Engineer: The target is an HPt domain-containing protein from Fulvivirga, possibly just one domain of it: MKQYTDLTYLQELTDNDEELIIQSLKRYFNSSSSQLQSLLKSTDEQDWEGIHNSAHSLFATTQIVGITDLAKALKDIQLLAREKRDFDQIEQDVKQANEIINHSYQEIQAHLDKLQNSQ

The starting binder is a nanobody: QVQLVESGGGLVQAGGSLRLSCAASGSISSIFFEGWYRQAPGKQRELVAAIFPDGDTVYADSVKGRFTISRDNAKNTVYLQMNSLKPGDTAVYYCNLGAILGGRHRAYWGQGTQVTVSS

The two are predicted to dock like this:
């Protein structure tokens, strides 16, 4: 099965500090959920500024947990929203982001379970 | 690139206080966290405190209630207020920044500032 997350970058950013990794993964749940809902709402409303800002935030959030498959899509959303063009492509990229981010939650929970139950 | 400059270390008697500062400079576009680590002679480096962009904080159990991390966004500076210092707090304190720059996840480290707590 495809695994979208890769904790290598978070491990490098934290020098493998398990408590900081755990807190960062918990923050990922909250931050990504809020930012994804904002992106979906802004896309529904064709709110170009909201689309740009939500995609920008999601890019930072998803790259911390190594979801590199979304990097191009989220950057393209930001560019197209800034230039106010190609809305059909934005909708396609937002749908992809929604699917991958929701799938990532079970991966992140599995990482947390390993880290918190290793004792 | 990003440069981190620590200041505020020194010699202090047990029970005293110090305030460490970490100023970040350079092209910083996306910060995931900032924090303080410390390393005593012959020991592994350990996380002391971290702060995230939304203001959430993490502390090592050994410093909870005594140390406070804070951020001045206007000055791009993170502070560590250290109260009720104990000889066991003696270490080199390193500022740490986890950031995404140009699509790359990078940890940046300062050169460290010595804190010595005499009994």

How does it sit on the target?

Analyst: It has no reliable placement. Every structure and binding outcome here comes from computation, not experiment. Residues are numbered sequentially along each chain, without an antibody numbering scheme.

Engineer: Round 1 makes P53W and D56Q in the binder's CDR2 loop, with H105F in CDR3. What happens?

Analyst: The original residues have no dependable contacts. Predicted binding is reduced, and the variant also lacks a clear placement, so contacts cannot explain why. The starting design remains the running best.

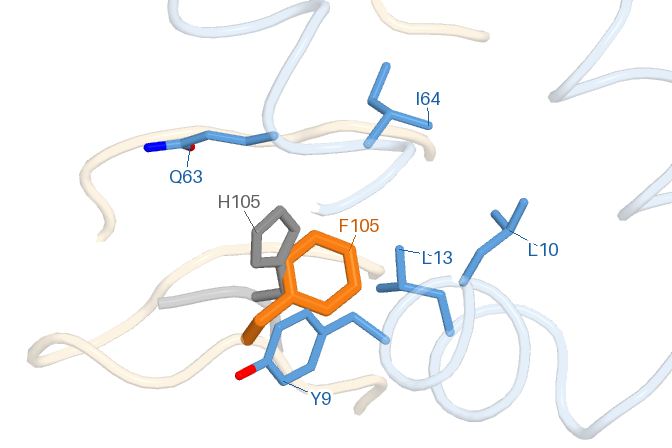
H105F near target Tyr9, Leu13 and Gln63, with the old side chain gray, the new one orange and target residues blue. The close-ups each come from a single predicted structure, whose polar contacts are dashed; the text goes by what most predictions agree on, which may be fewer bonds.

Engineer: Round 2 combines P53K in CDR2 with G98R and I100L in CDR3. How does that fare?

Analyst: Again, the old residues have no assignable partners. This variant is predicted to bind more weakly and is dropped. Its position is too uncertain to suggest a cause.

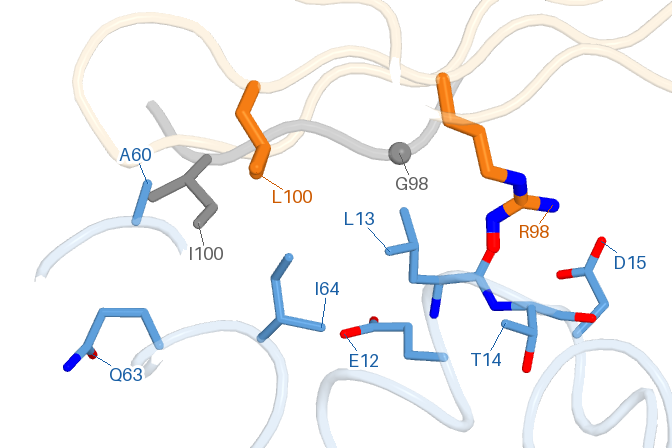
G98R and I100L, with target Leu13, Ala60 and Ile64.

Engineer: What about A107L alone, in CDR3, for round 3?

Analyst: Binder Ala107 has no established contact. The substitution is predicted to destabilize the complex, with no trustworthy structure to explain it. The starting design stays.

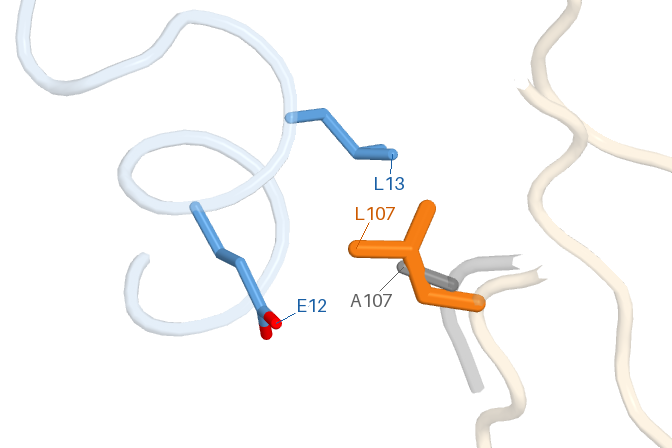
A107L beside target Glu12 and Leu13, with the old binder laid onto the new pose.

Engineer: Round 4 makes I100F, R104L and H105L, all in CDR3. What follows?

Analyst: None of the outgoing residues has a defined partner. Predicted binding is greatly improved, and this becomes the running best.

The binder now has a clear placement. Its Phe100 rests against target Ala60, and its Leu104 grazes target Gln63. Binder Leu105 lies against target Tyr9, Leu13 and Gln63, while its backbone hydrogen-bonds to that tyrosine and glutamine. A less polar loop probably suits this largely hydrophobic helical surface, though no single substitution can take the credit.

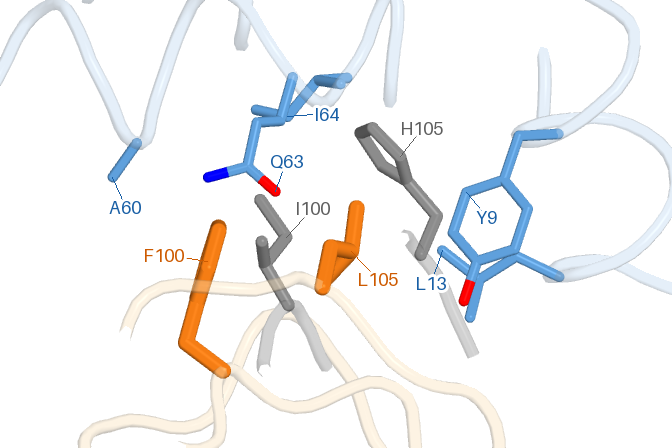
H105L and I100F, with target Tyr9, Leu13, Ala60 and Gln63.

Engineer: Round 5 tries F33S in CDR1, with G103D and L105I. What do those positions hold?

Analyst: Binder Phe33 contacts target Leu13, Thr14 and Leu20. The backbone of binder Gly103 hydrogen-bonds to target Gln63, and binder Leu105 has the contacts just described. The variant is predicted to bind far more weakly and is discarded. Its placement becomes uncertain. Losing an aromatic ring, restricting a flexible glycine and moving a side-chain branch nearer the backbone could each contribute.

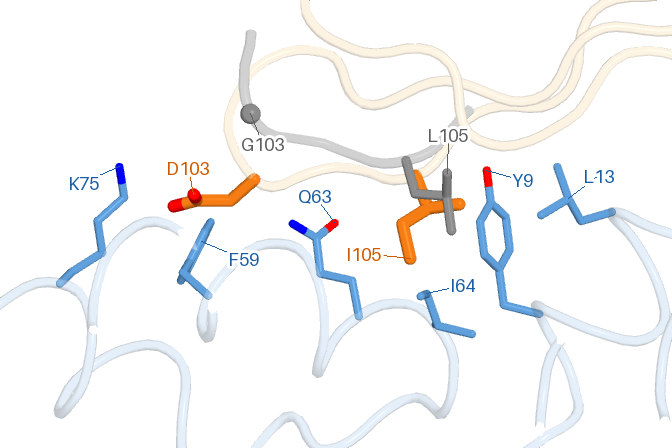
L105I and G103D laid onto the earlier design's pose, with target Tyr9, Leu13 and Gln63.

Engineer: And round 6, with D54R in CDR2, G103S and A107I?

Analyst: Binder Asp54 forms a salt bridge with target Arg27, Gly103 bonds to target Gln63, and Ala107 touches target Leu13. Predicted binding is sharply reduced, so the running best stands. No reliable arrangement remains. Putting a positive charge beside target Arg27 may cause repulsion, but the other substitutions could matter too.

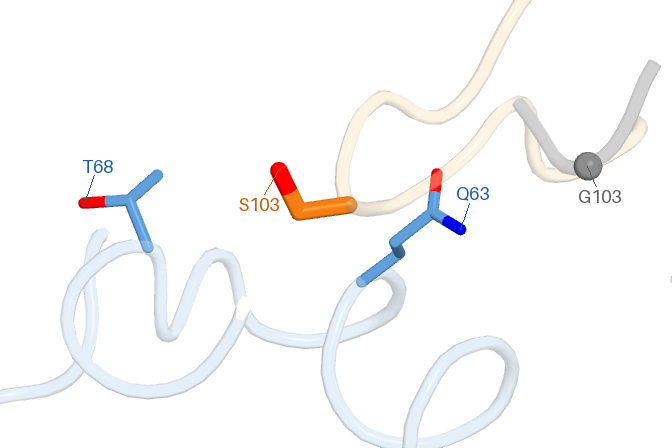
G103S laid onto the earlier design's pose, with target Gln63 and Thr68.

Engineer: Round 7 brings D54A, G103E and L105Y. How does it compare?

Analyst: These replace the binder's Asp54 bridge to target Arg27 and the residues whose backbones bond to target Gln63. Together they are predicted to destabilize the complex severely, and none is kept. The binder cannot be placed with confidence. Alanine cannot form the salt bridge, and the larger glutamate and tyrosine may crowd CDR3.

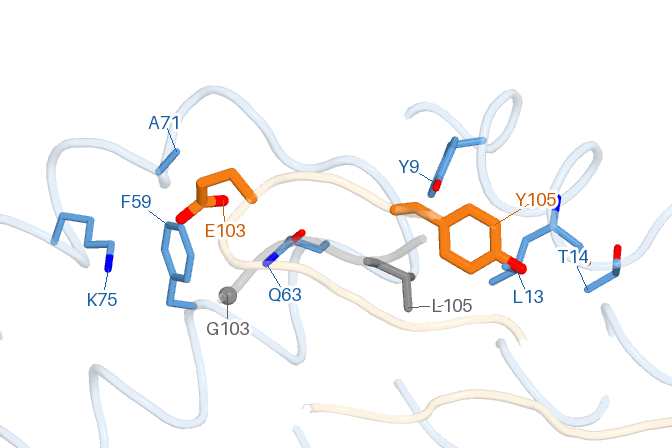
L105Y and G103E laid onto the earlier design's pose, with target Tyr9, Phe59 and Gln63.

Engineer: What do F33P, D54G and A107L do in round 8?

Analyst: Beforehand, binder Phe33 covers target Leu13, Thr14 and Leu20, binder Asp54 pairs with target Arg27, and binder Ala107 meets target Leu13. Predicted binding is greatly reduced, and the set is rejected. The placement is again unresolved. Besides removing a ring and a charge, proline and glycine may reshape their loops.

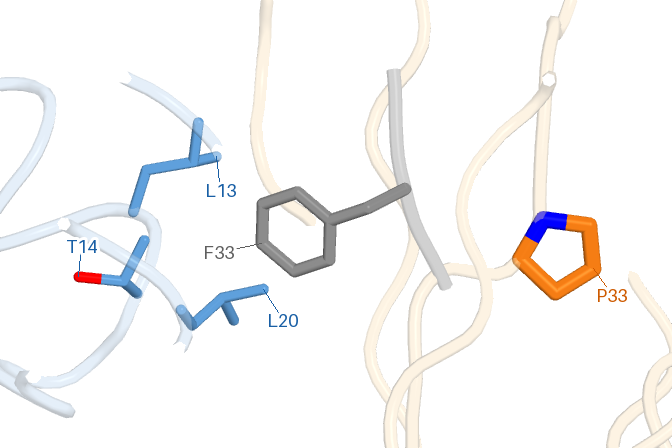
F33P laid onto the earlier design's pose, with target Leu13, Thr14 and Leu20.

Engineer: Round 9 applies A107L alone, now to the round 4 design. What is the result?

Analyst: Binder Ala107 starts against target Leu13. Predicted binding is essentially unchanged, so alanine stays. The leucine reaches target Glu12 as well as Leu13, but binder Phe32 loses target Leu13 and binder Trp109 loses target Asp15. Gains and losses may cancel. This suggests that round 8's decline involves F33P, D54G or both, while the contrast with round 3 shows that a substitution's effect depends on the surrounding design.

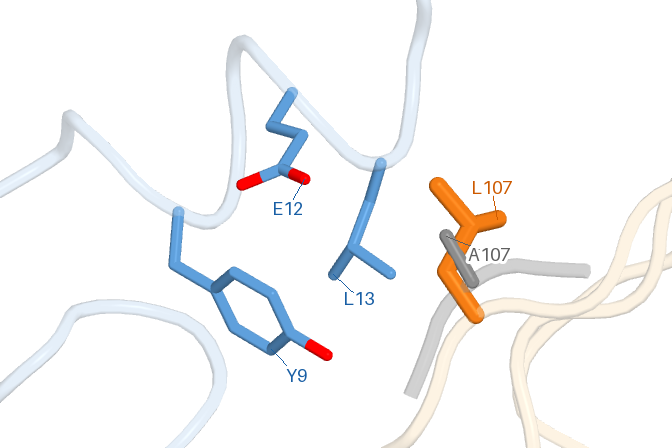
A107L with target Tyr9, Glu12 and Leu13.

Engineer: Round 10 changes each CDR, with F33H, F52W and G103S. How does it do?

Analyst: Binder Phe52 lies along target Leu20, Gln23 and Arg27. Binder Phe33 shares that leucine, and Gly103 bonds to target Gln63. The variant is predicted to bind much more weakly, leaving the running best in place. It has no dependable orientation. Histidine may be too polar and tryptophan too bulky around target Leu20, although G103S clouds the attribution.

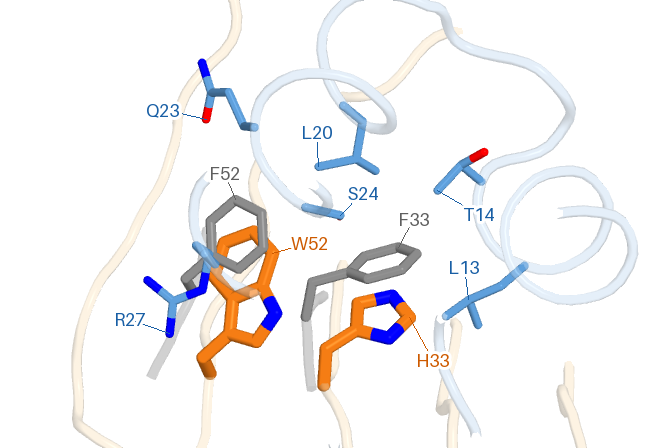
F52W and F33H, with target Thr14, Leu20, Gln23 and Arg27.

Engineer: Round 11 is I28V, in CDR1. What does it change?

Analyst: Binder Ile28 makes no consistent contact with the target. Predicted binding is about the same, and isoleucine is retained. Valine finds no steady partner either, which probably explains the tolerance. Binder Trp109 loses its contact with target Asp15 at no evident cost.

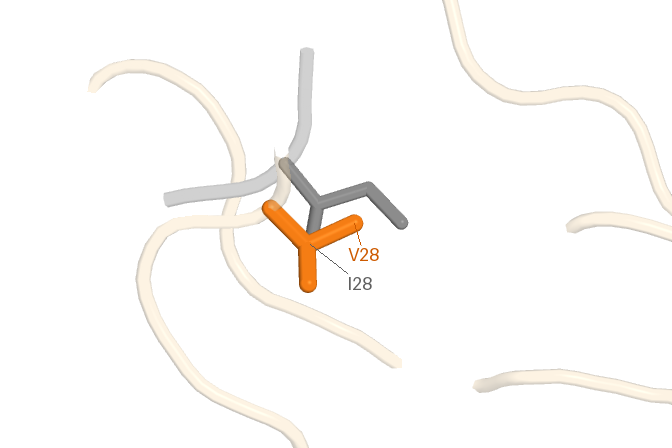
I28V, with no target residue close enough to draw.

Engineer: What about F32Y, D56Y and F100T in round 12?

Analyst: Binder Phe32 contacts target Leu13, Ser24 and Ile64. Binder Asp56 forms another salt bridge to target Arg27, and Phe100 rests on target Ala60. The combination is predicted to destabilize the complex and is set aside.

Binder Tyr32 keeps only target Ile64, Tyr56 leans on target Gln23 and Arg27 without the charge pairing, and Thr100 has no lasting contact. Lost nonpolar coverage and the missing bridge are both plausible causes.

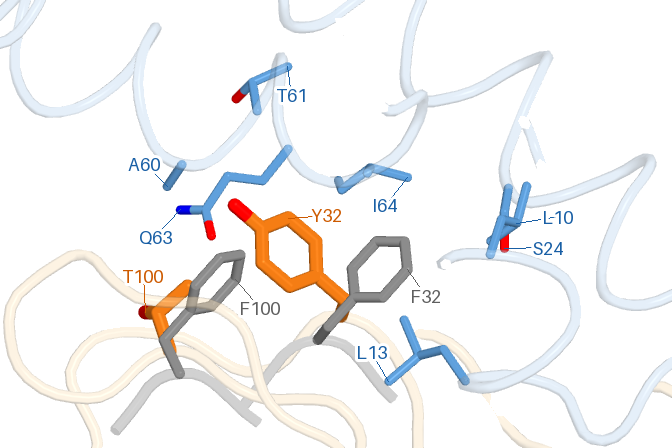
F32Y and F100T, with target Leu13, Ser24, Ala60 and Ile64.

Engineer: Round 13 makes G98V, in CDR3. What happens there?

Analyst: Binder Gly98 only brushes target Leu13. With valine, the design is predicted to bind far more tightly and becomes the running best.

Binder Val98 sits against target Leu13, and Phe100 now also reaches target Ile64. Meanwhile, binder Phe32 and Phe33 give up target Leu13, and Trp109 leaves target Asp15. The compact hydrophobic side chain probably fills a gap and may steady the loop. Round 2's arginine here is long and charged by comparison, though it comes with other substitutions in a different background.

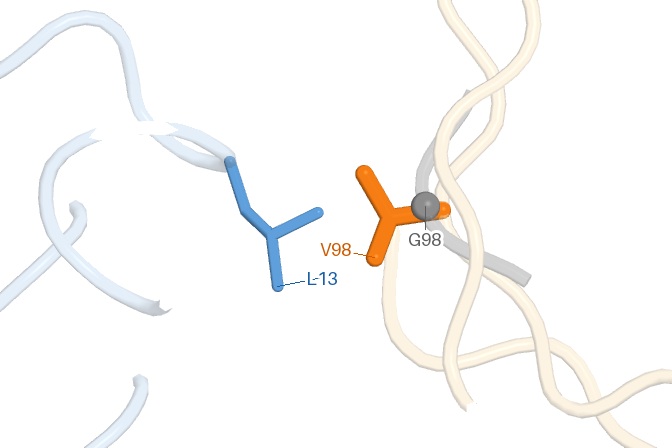
G98V beside target Leu13.

Engineer: With Val98 carried forward, what does R106S in CDR3 do in round 14?

Analyst: Binder Arg106 has only glancing contact with target Tyr9 and Leu13. Predicted binding is effectively unchanged, so arginine stays. Serine skims the same residues, suggesting that the long, charged side chain adds little.

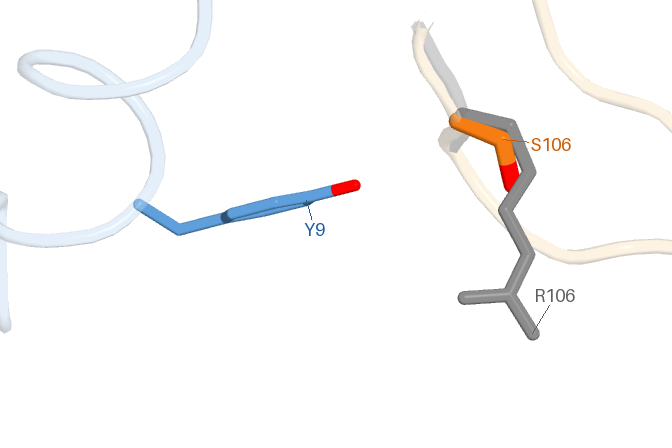
R106S beside target Tyr9.

Engineer: And R106H in round 15?

Analyst: It replaces the same lightly engaged arginine. There is no appreciable change in predicted binding, and the running best holds. Histidine grazes only target Tyr9, while binder Leu105 loses its packing against target Tyr9 and Gln63 but keeps its backbone hydrogen bonds. Those bonds may be enough to hold the loop.

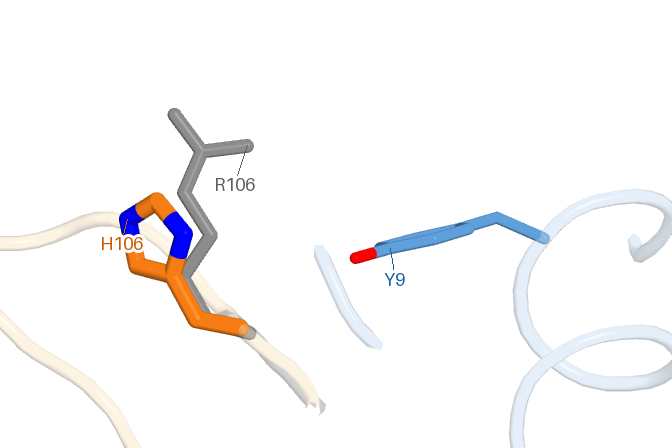
R106H beside target Tyr9.

Engineer: Round 16 combines A50I in CDR2 with F100R and A107V. How does that turn out?

Analyst: Binder Ala50 touches target Leu20, Phe100 spans target Ala60 and Ile64, and binder Ala107 now just skims target Tyr9 and Leu13. The set is predicted to destabilize the complex strongly and is not adopted.

Binder Ile50 keeps target Leu20, Val107 meets target Leu13, and Val58 gains target Gln23. Binder Arg100 contacts target Ala60 and hydrogen-bonds to its backbone, but loses target Ile64. Target Gln63 loses its hydrogen bonds to binder Gly103 and Leu105, along with its packing against that leucine. CDR3 may shift at a cost the new contacts cannot repay, though no substitution is isolated.

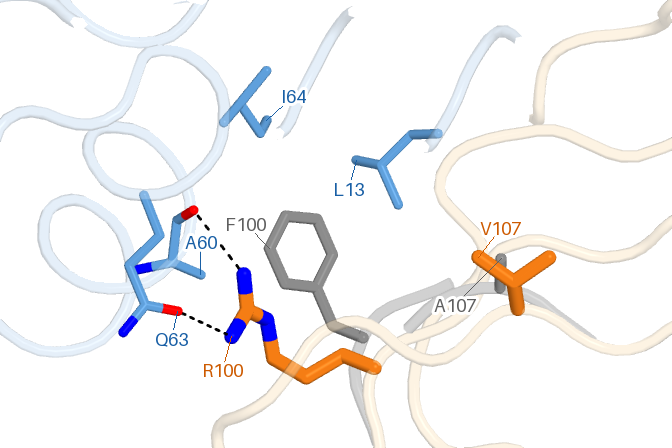
F100R and A107V, with target Leu13, Ala60, Gln63 and Ile64.

Engineer: Round 17 is F33S by itself. What is its effect?

Analyst: Binder Phe33 lies against target Thr14 and Leu20. Predicted binding is greatly reduced, so phenylalanine stays. Serine holds no steady contact, and binder Leu105 loses packing with target Gln63, although binder Val58 gains target Gln23. Serine is probably too small and polar to cover this patch. That fits the losses in the combinations containing serine, proline or histidine here.

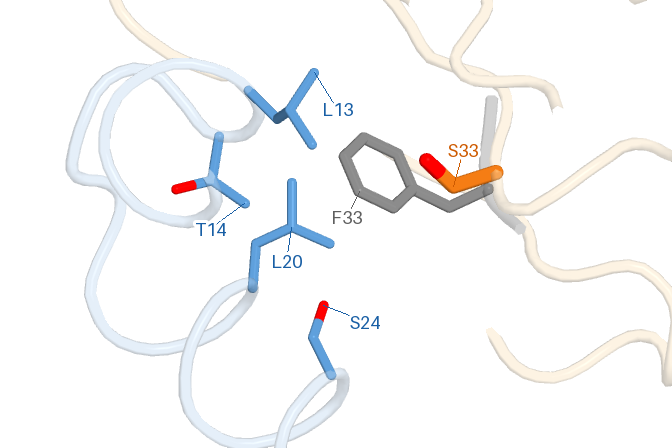
F33S with target Leu13, Thr14, Leu20 and Ser24.

Engineer: Which design is best overall?

Analyst: The round 13 design, carrying G98V, I100F, R104L and H105L, is predicted to bind far more tightly than the start, with a confidently modelled interface. Its sequence is: QVQLVESGGGLVQAGGSLRLSCAASGSISSIFFEGWYRQAPGKQRELVAAIFPDGDTVYADSVKGRFTISRDNAKNTVYLQMNSLKPGDTAVYYCNLVAFLGGLLRAYWGQGTQVTVSS

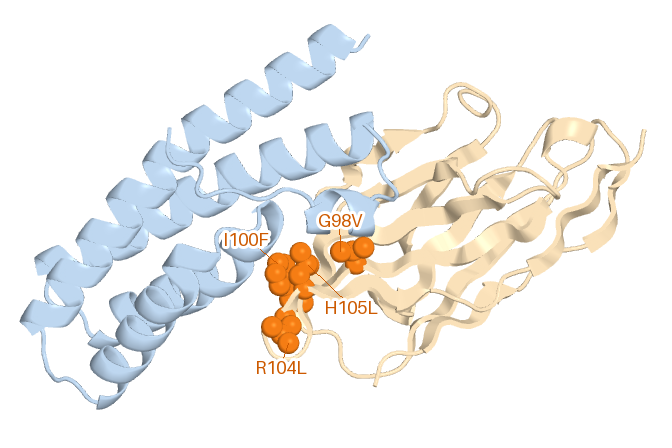
The whole final complex, with the target pale blue, the binder pale orange and side chains that differ from the start as orange spheres.

Engineer: What does this target want from a binder?

Analyst: The predictions favor hydrophobic coverage of its helices. That means a compact valine at binder position 98 against target Leu13, and phenylalanine at 33 over target Thr14 and Leu20, both supported by single substitutions. Combined substitutions point to binder Phe100 against target Ala60 and Ile64, binder Leu105 by target Tyr9 and Leu13, and binder Phe32 and Phe52 at target Ile64 and Leu20, respectively.

Polar contacts surround that core. Binder Asp54 and Asp56 pair with target Arg27, and the backbones of binder Gly103 and Leu105 bond to target Gln63. In the untested framework, binder Arg45 bridges to target Asp15, and Tyr37 bonds to the backbone of target Thr14.

Binder positions 28 and 106 tolerate the substitutions tried. The predictions argue against a small polar residue at 33 and, less certainly because the changes come in groups, against polar or charged residues at 100, replacing Gly103, or removing the acids facing target Arg27.